The target is a HypC/HybG/HupF family chaperone from Shewanella, one of the small proteins that help assemble hydrogenases. The site takes in its N-terminus, several strands with their adjoining loops, and one face of a helix near the C-terminus. The binder is an antibody Fv, with heavy and light residues numbered sequentially along each chain. All structures and binding outcomes here are computational estimates, and none has been measured.

Target sequence: MCLSIPSRIVELHPEEQAVTVETLGVKRKVSSHLMDEQLALDDYVLIHIGFVMNKIDKADAEQSLALYQEIVAKMNEQEAQS

Starting Fv: VH: DVQLQESGPSLVKPSQTLSLTCSVTGDSITDKLWSWIRKFPGNRLEYMGYVYPGDVTGYNPSLKSRISITRDTSKNQYYLDLNSVTTEDTATYYCANEDLDYWGQGTLVTVSA VL: DIVLTQSPATLSVTPGNSVSLSCRASQSLLIYLHWYQQKSHESPRLLIKAAFERESGIPSRFSGSGSGTDFTLSINSVETEDFGMYFCQQDFTELPTFGGGTKLEIK

A model of the two together, with the target as the first chain:
């Protein structure tokens, strides 16, 4: 996936096989039932079609989030000027 | 490039099971997610569900007890079974890859007495 | 379920003019909103992914904008091959959902 934005786990819901993630300030509850490995608070994950698909390294996640924040800022700037 | 092709009957009687095959070439289905989508008369698209590695599935709640998606990795094919069909299941059925950027040609299935 | 509301349902346009198609989501999607074109007797064709990223091979007259809940597909100088159905699709939460579509037709 070309534009998978990393998400940070902020809440665990083990009884529901779900987690709450935060992505660029937006929270959502997503299923984690596809994951074989344990998930913990502050883990970074990739979400695909509304499910947790991967855990990723924190340094890689922070780099990707910085890039996406720049892209979104550029798009909003261009939209405001058109 | 990945190519997908739907096959199966074009006419199914009410109360029967609609069974379709998606044949995939140019990529292996083993380690990826594969989808079924349908388009009703009137141009409404509905995501039906997926099969994922380990034969894990996810289904649209509107189809919950009627749908089954399975796969055969040795044939590089995956399948849709929709039980107890009615005329409201008349639609064009598509198979598609994980990112929904490669779709089959679609196959029209008519449910009629 | 996330509901995607596309407007208008039908757009009549003379070739050469520009149009904008709207997709509004019932909750924030960030940029997890994608645009498809479907012409008669064809399968859907992905145009724009992640709100603004044009797919390979898609003409530059197509562009996407917006984030959160309000998204726009713009077509500069509509060509005759552009007529057909346009759908938005989200994959931010659970199973993907599609908008009801906008039909682009010749005026």
């Amino acid at each position: 996936m070309c534009l998978s934005i990393p998400s940070r786990i902020v809440e665990l819901h083990p009884e529901e096989q779900a987690v709450t993630v935060e992505t660029l300030g937006v929270k959502r509850k997503v299923s984690s039932h596809l994951m074989d490995e344990q998930l913990a608070l502050d883990d970074y994950v990739l979400i695909h079609i509304g499910f947790v698909m991967n855990k990723i390294d924190k340094a890689d996640a922070e780099q990707s989030l910085a890039l996406y924040q720049e892209i979104v800022a550029k798009m909003n700037e261009q939209e405001a000027q058109s | 490039d990945v190519q997908l092709q739907e096959s199966g009957p074009s006419l199914v009687k009410p109360s029967q099971t609609l069974s379709l095959t998606c044949s995939v070439t140019g990529d292996s289905i083993t380690d990826k997610l594969w989808s079924w989508i349908r388009k009703f008369p009137g141009n409404r698209l509905e995501y039906m569900g997926y099969v994922y590695p380990g034969d894990v599935t996810g289904y649209n709640p509107s189809l919950k007890s009627r749908i089954s998606i399975t796969r055969d990795t040795s044939k590089n094919q995956y399948y849709l079974d929709l039980n107890s069909v009615t005329t409201e299941d008349t639609a064009t059925y598509y198979c598609a890859n994980e990112d929904l950027d490669y779709w089959g040609q679609g196959t029209l299935v008519t449910v009629s007495a | 379920d996330i509901v995607l509301t596309q407007s208008p349902a039908t757009l009549s346009v003379t070739p050469g003019n520009s149009v904008s198609l709207s997709c509004r989501a019932s909750q924030s999607l960030l940029i997890y909103l994608h645009w498809y074109q479907q012409k008669s007797h064809e399968s859907p064709r992905l145009l724009i992914k992640a709100a603004f990223e044009r797919e390979s091979g898609i003409p530059s007259r197509f562009s996407g904008s917006g984030s959160g809940t309000d998204f726009t597909l713009s077509i500069n100088s509509v060509e005759t091959e552009d007529f057909g159905m346009y759908f938005c699709q989200q994959d931010f939460t659970e199973l993907p959902t599609f908008g009801g579509g906008t039909k682009l037709e010749i005026k």

In the starting model, heavy Leu33 and Tyr50 and light Asp91 and Pro96 gather around target Ile49. Heavy Tyr52 and Val56 rest on target Leu34, and heavy Glu98 hydrogen-bonds to target His48. Light Leu30 and Phe92 cover the strand bearing target Val26, while light Phe52 reaches the helix. Each mutant is made from the best design so far, the template, and is compared with it.

With heavy p.Tyr50Thr + heavy p.Val56Leu + light p.Phe92Leu, predicted binding drops. In the template, heavy Tyr50 lies against target Ile49 and Phe51, and heavy Val56 against target Leu34. Light Phe92 covers target Val26 and Arg28 and makes a backbone hydrogen bond to the latter. The mutant cannot be placed reliably on the target, so its contacts are unknown. Losing two aromatic rings plausibly costs packing surface, but no single mutation can be blamed.

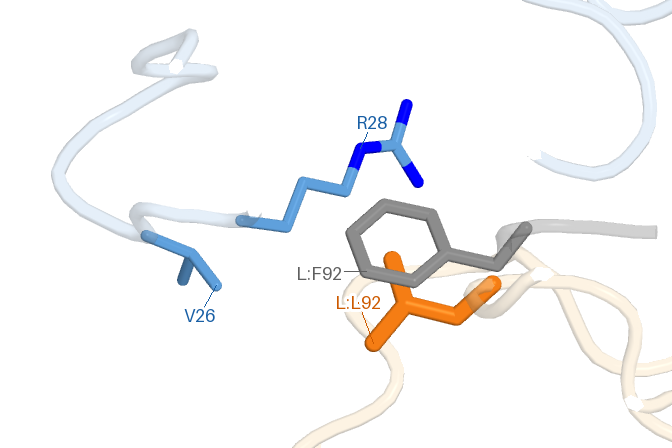
Light p.Phe92Leu beside target Val26 and Arg28, with the old side chain in gray, the new one in orange and target residues in blue. The close-ups each come from a single predicted structure, whose polar contacts are dashed; the text goes by what most predictions agree on, which may be fewer bonds.

The light p.Leu30Gln + p.Lys49Asn + p.Phe92Tyr mutant is predicted to bind less strongly than the template. Light Leu30 normally sits on target Thr23, Leu24 and Val26, whereas light Lys49, in the framework, has no stable contact. Again there is no trustworthy pose. Glutamine and tyrosine both bring polar groups to the largely nonpolar patch around target Val26, which may be unwelcome, though the mutations are not separated.

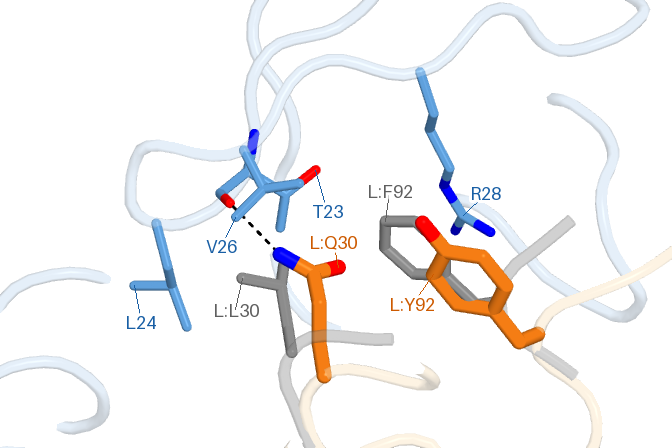
Light p.Leu30Gln and p.Phe92Tyr with target Thr23, Leu24, Val26 and Arg28.

Heavy p.Tyr52Asp does essentially nothing to predicted binding. The tyrosine lies on target Leu34 and Met53, and the aspartate gives up that packing for a hydrogen bond to target His33. Heavy Val56 moves from target Leu34 to His33 as well, and light Ser65 meets target Glu79. This looks like an even trade of nonpolar surface for a polar bond, and the template stays as it is.

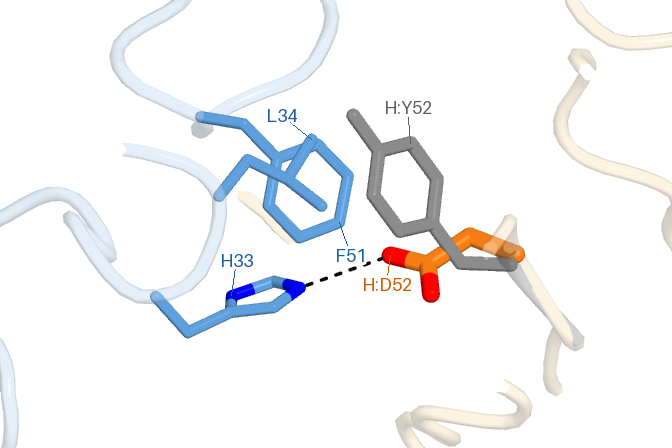
Heavy p.Tyr52Asp with target His33, Leu34 and Phe51, the old binder superposed on the new pose.

For the Fv carrying light p.Tyr32Ala + p.Phe52Ile + p.Phe92Leu, modelled association is disfavored relative to the template. These mutations remove the rings that light Tyr32 lays on target Ile5, light Phe52 on target Ile71 and Met75, and light Phe92 on target Val26 and Arg28. No dependable pose emerges. Shrinking side chains across so much of the site probably leaves too little to hold it, but their individual shares are unknown.

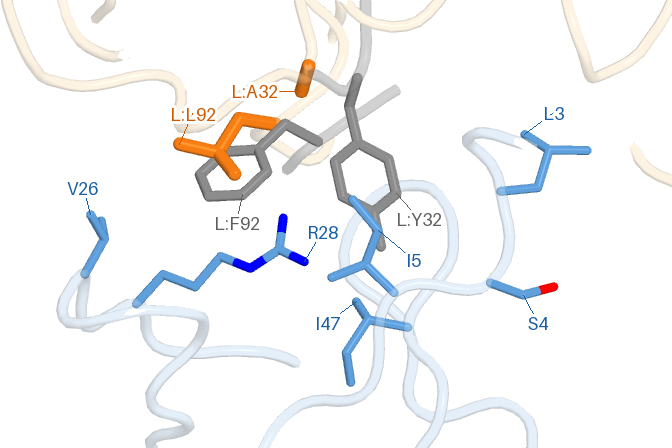
Light p.Phe92Leu and p.Tyr32Ala with target Leu3, Ile5, Val26 and Arg28 among the residues drawn.

The affinity of light p.Thr93Ser is estimated to be close to the template's. The threonine makes a backbone-to-backbone hydrogen bond with target Gly50, while the serine only grazes target Ile49 and Gly50. Elsewhere, heavy Asp99 and light Tyr32 gain hydrogen bonds to the backbone of target Cys2 and Leu3, respectively. These may offset the loss, and the mutation is not kept.

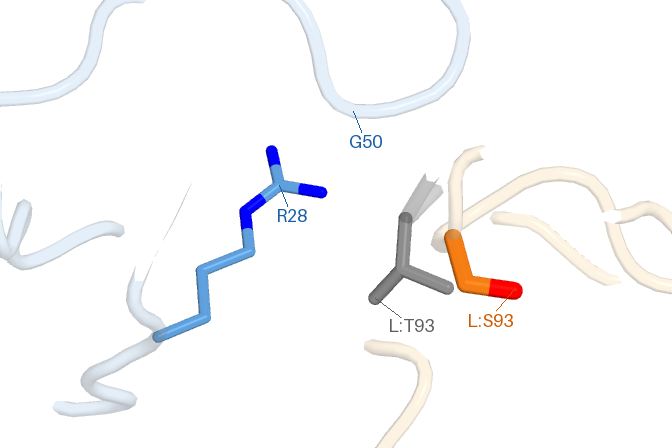
Light p.Thr93Ser with target Arg28 and Gly50.

With light p.Glu53Phe, predicted binding rises. Neither the glutamate nor the phenylalanine holds a steady contact, so direct packing does not explain the gain. The neighbors do shift: light Phe52 leaves target Ile71 for Val72 and Asn76, light Ala50 loses target Leu3, and heavy Val56 picks up target His33. The benefit may come from this reseating of the Fv. The mutant becomes the template.

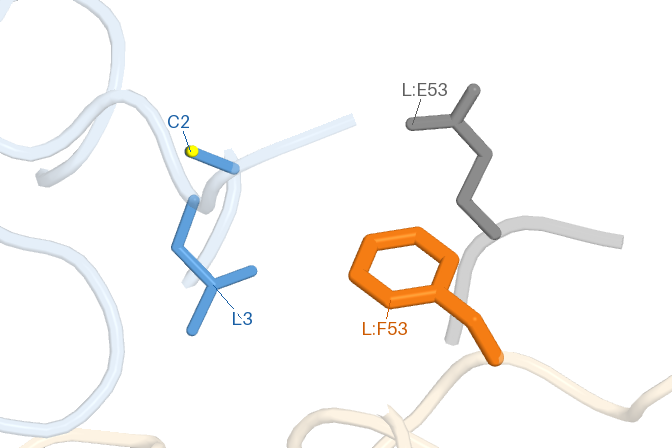
Light p.Glu53Phe with target Cys2 and Leu3.

The heavy p.Gly54Arg mutant is predicted to bind more strongly than the template. The glycine has no lasting contact, while the arginine extends to target His33, Leu34 and Asp36, though it only brushes them. A long, positive side chain near an aspartate is a reasonable electrostatic match, which may account for more than such slight contact suggests. The arginine is carried forward.

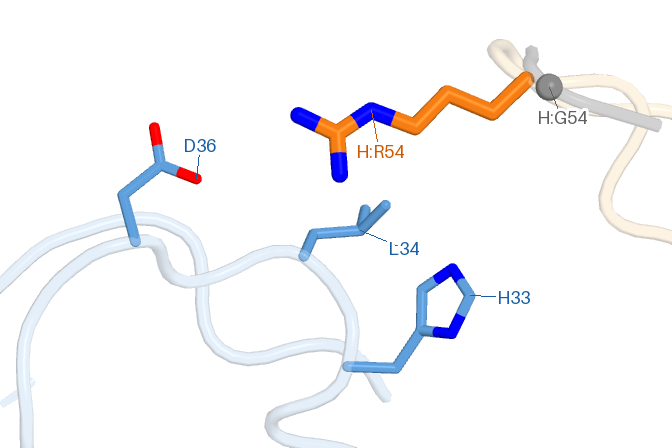
Heavy p.Gly54Arg with target His33, Leu34 and Asp36.

Light p.Glu94Asn leaves computed binding essentially unchanged. The glutamate skims target Ile49 and Gly50, and the shorter, neutral asparagine settles against Gly50. Neither the charge nor the closer fit seems to count for much here, and the template keeps its glutamate.

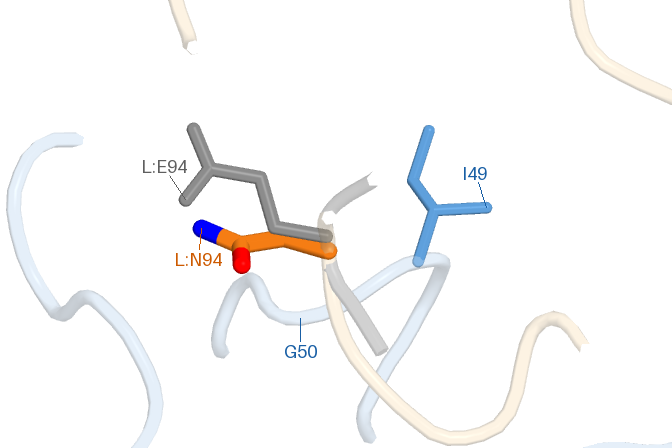
Light p.Glu94Asn with target Ile49 and Gly50.

For the Fv carrying light p.Ala50Glu, modelled association is favored over the template. The alanine is by now out of steady contact, whereas the glutamate lies along target Cys2 and hydrogen-bonds to the backbone of target Leu3. Around it, light Ile31 gains target Leu3 and light Phe53 gains target Met1, and farther off light Glu94 meets target Phe51. A carboxylate is a good partner for an exposed backbone amide, and I suspect it pins the target's N-terminus where the nonpolar neighbors can reach it. This becomes the template.

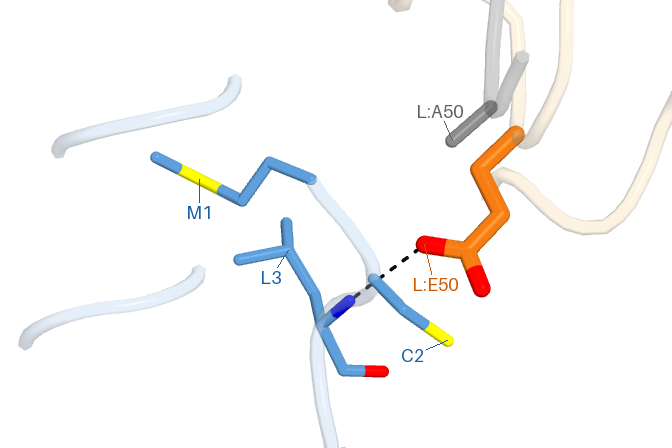
Light p.Ala50Glu with target Met1, Cys2 and Leu3.

The affinity of light p.Phe53Thr is estimated to be lower than the template's. The phenylalanine now rests on target Met1 and Leu3, and the threonine keeps hold of neither. Since both glutamate and threonine fare worse than phenylalanine, the position appears to want a large nonpolar side chain, beyond simply being rid of a charge. The phenylalanine stays.

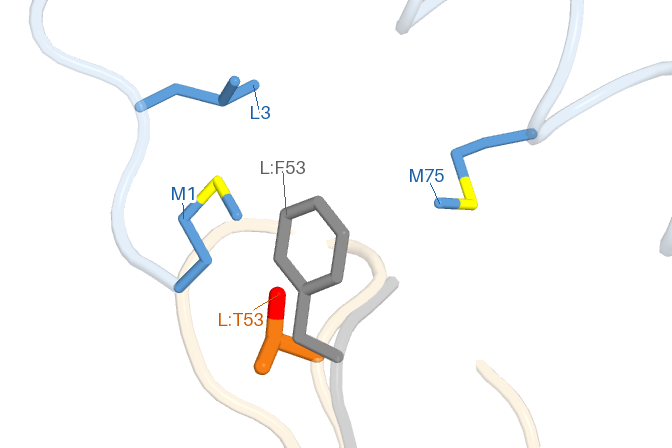
Light p.Phe53Thr with target Met1, Leu3 and Met75.

With heavy p.Tyr52Trp + heavy p.Asp99Glu + light p.Leu30Arg, predicted binding drops sharply. In the template, heavy Tyr52 contacts target Leu34 and Phe51, heavy Asp99 is at the fringe of target His48, and light Leu30 sits on target Thr23 and Val26. The mutant has no credible pose. Each replacement is larger, and the arginine puts a charge on a nonpolar contact, so crowding or poor chemical fit could be responsible. The effects cannot be told apart.

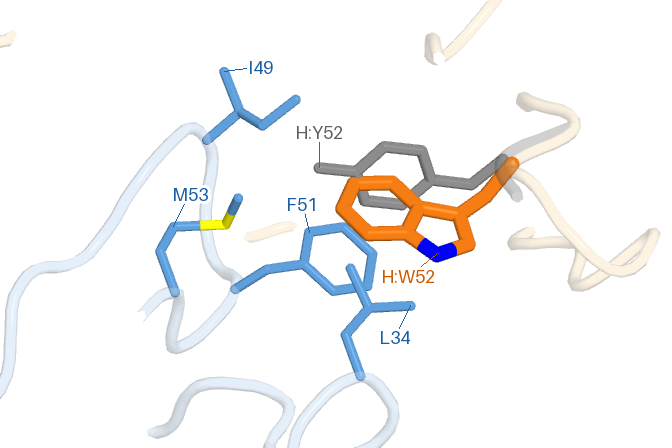
Heavy p.Tyr52Trp with target Leu34, Ile49, Phe51 and Met53, the mutant superposed on the template's pose.

The light p.Ile31Val mutant is predicted to bind about as strongly as the template. Isoleucine touches target Leu3, Ile5 and Tyr68, and valine, a carbon shorter, retains only Tyr68. The extra reach apparently adds little, and the template is unchanged.

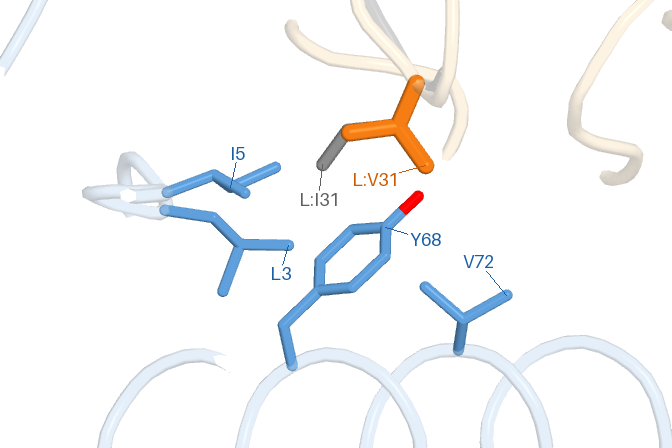
Light p.Ile31Val with target Leu3, Ile5, Tyr68 and Val72.

Light p.Phe52Asn greatly reduces predicted binding. The ring lies across target Val72, Met75 and Asn76 on the helix, while asparagine scarcely reaches Met75. The light framework also loses its hydrogen bonds, from Ser63 to target Glu79 and from the Gly66 backbone to target Asn76. A new bond from heavy Arg54 to the backbone of target Leu34 does not compensate. I read light Phe52 as an anchor that holds the helix close enough for the framework to engage it, and it is retained.

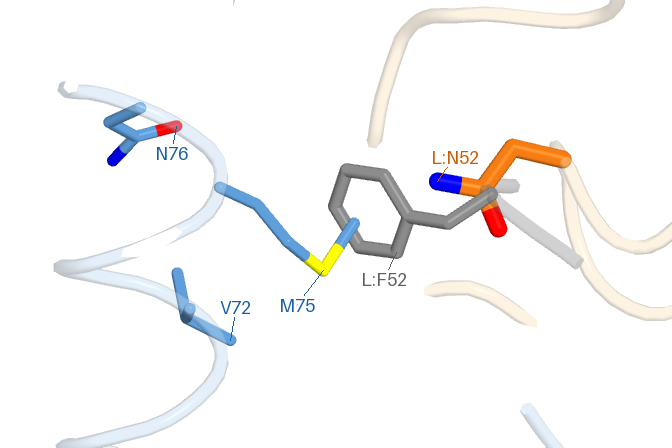
Light p.Phe52Asn with target Val72, Met75 and Asn76.

For the Fv carrying heavy p.Tyr52Asp + light p.Tyr32Asp + light p.Pro96Phe, modelled association is favored over the template. Heavy Asp52 exchanges the tyrosine's packing on target Leu34 and Phe51 for contact and a hydrogen bond with target His33. Light Asp32 gives up target Ile5 and forms a salt bridge with target Arg28. Light Phe96 reaches target Ile49, which the proline no longer holds in this template. Heavy Arg54 also bonds to the backbone of target Leu34, while heavy Glu98 loses its bond to target His48 and light Glu94 leaves target Phe51.

The heavy mutation was neutral alone in the starting design, which points toward the light pair, but the background has changed and the credit cannot be assigned. All three enter the template.

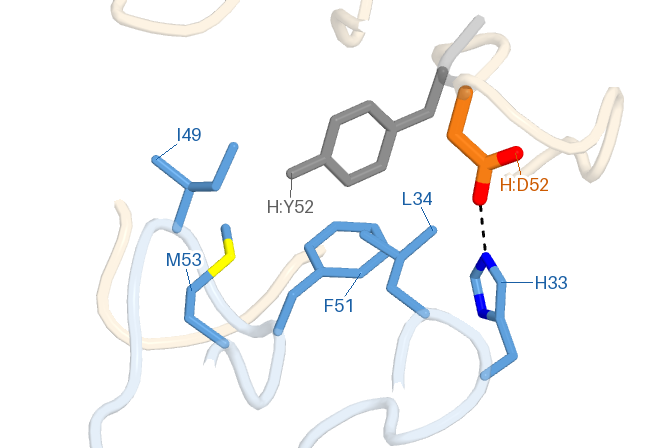
Heavy p.Tyr52Asp with target His33, Leu34, Ile49, Phe51 and Met53.

The affinity of light p.Ile31Pro is estimated to be lower than the template's. Proline touches the same target residues as isoleucine, Leu3, Ile5 and Tyr68, so the contacts offer no explanation. Since valine was tolerated with less contact, the cause may lie in the backbone, where proline restricts the loop's conformation and removes an amide hydrogen. The isoleucine stays.

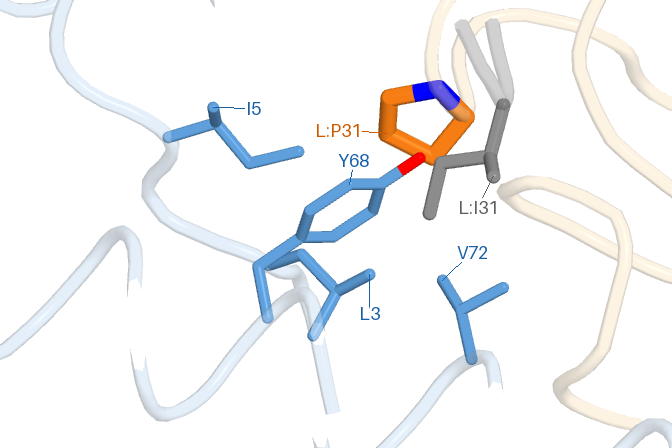
Light p.Ile31Pro with target Leu3, Ile5, Tyr68 and Val72.

With light p.Phe96Leu, predicted binding falls steeply. Leucine makes only glancing contact with target Ile49, where phenylalanine sits firmly, and light Asp91 loses that residue too. Heavy Glu98 regains contact and a hydrogen bond with target His48, without rescuing the mutant. Hydrophobicity alone seems insufficient here, and the ring's size and reach probably matter. The mutation is not kept.

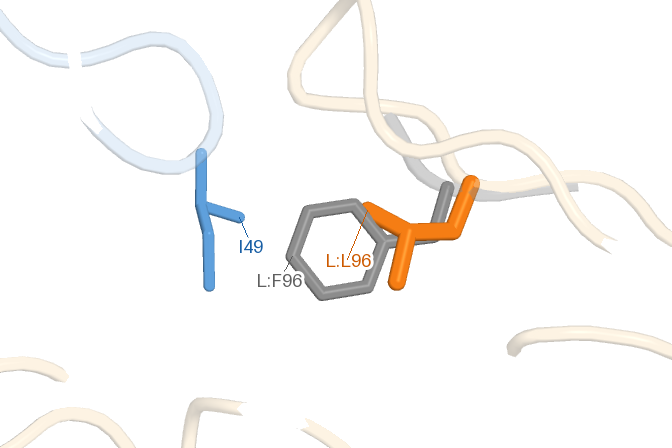
Light p.Phe96Leu with target Ile49.

The best design overall therefore carries heavy p.Tyr52Asp + p.Gly54Arg and light p.Tyr32Asp + p.Ala50Glu + p.Glu53Phe + p.Pro96Phe. It is predicted to bind far better than the starting Fv, and its interface is modelled with confidence. Here heavy Arg54 forms a salt bridge with target Asp36 and bonds to the backbone of target His33 and Leu34, while heavy Asp99 bonds to target His48.

Final Fv: VH: DVQLQESGPSLVKPSQTLSLTCSVTGDSITDKLWSWIRKFPGNRLEYMGYVDPRDVTGYNPSLKSRISITRDTSKNQYYLDLNSVTTEDTATYYCANEDLDYWGQGTLVTVSA VL: DIVLTQSPATLSVTPGNSVSLSCRASQSLLIDLHWYQQKSHESPRLLIKEAFFRESGIPSRFSGSGSGTDFTLSINSVETEDFGMYFCQQDFTELFTFGGGTKLEIK

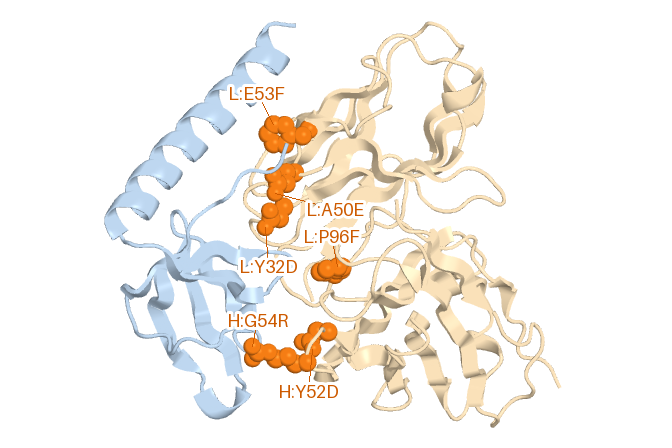
The final complex, with the target in pale blue, the binder in pale orange and the side chains that differ from the start as orange spheres.

Against this target, the predictions favor aromatic rings at light 52 for the helix, light 96 for target Ile49, and light 53 for the N-terminus. Smaller replacements are costly at each, especially the first two. They also favor charged side chains with a partner in reach: glutamate at light 50 for the backbone of target Leu3, and arginine at heavy 54 near target Asp36. Aspartates at light 32 and heavy 52 suit target Arg28 and His33, though their benefit appears only in combination.

Light 31 accepts isoleucine or valine, but proline is best avoided there, and the small changes tried at light 93 and 94 make little difference. Light Leu30 and Phe92 over target Val26, and heavy Tyr50 on target Phe51, are safest left alone, with the caveat that they were only ever changed alongside other residues.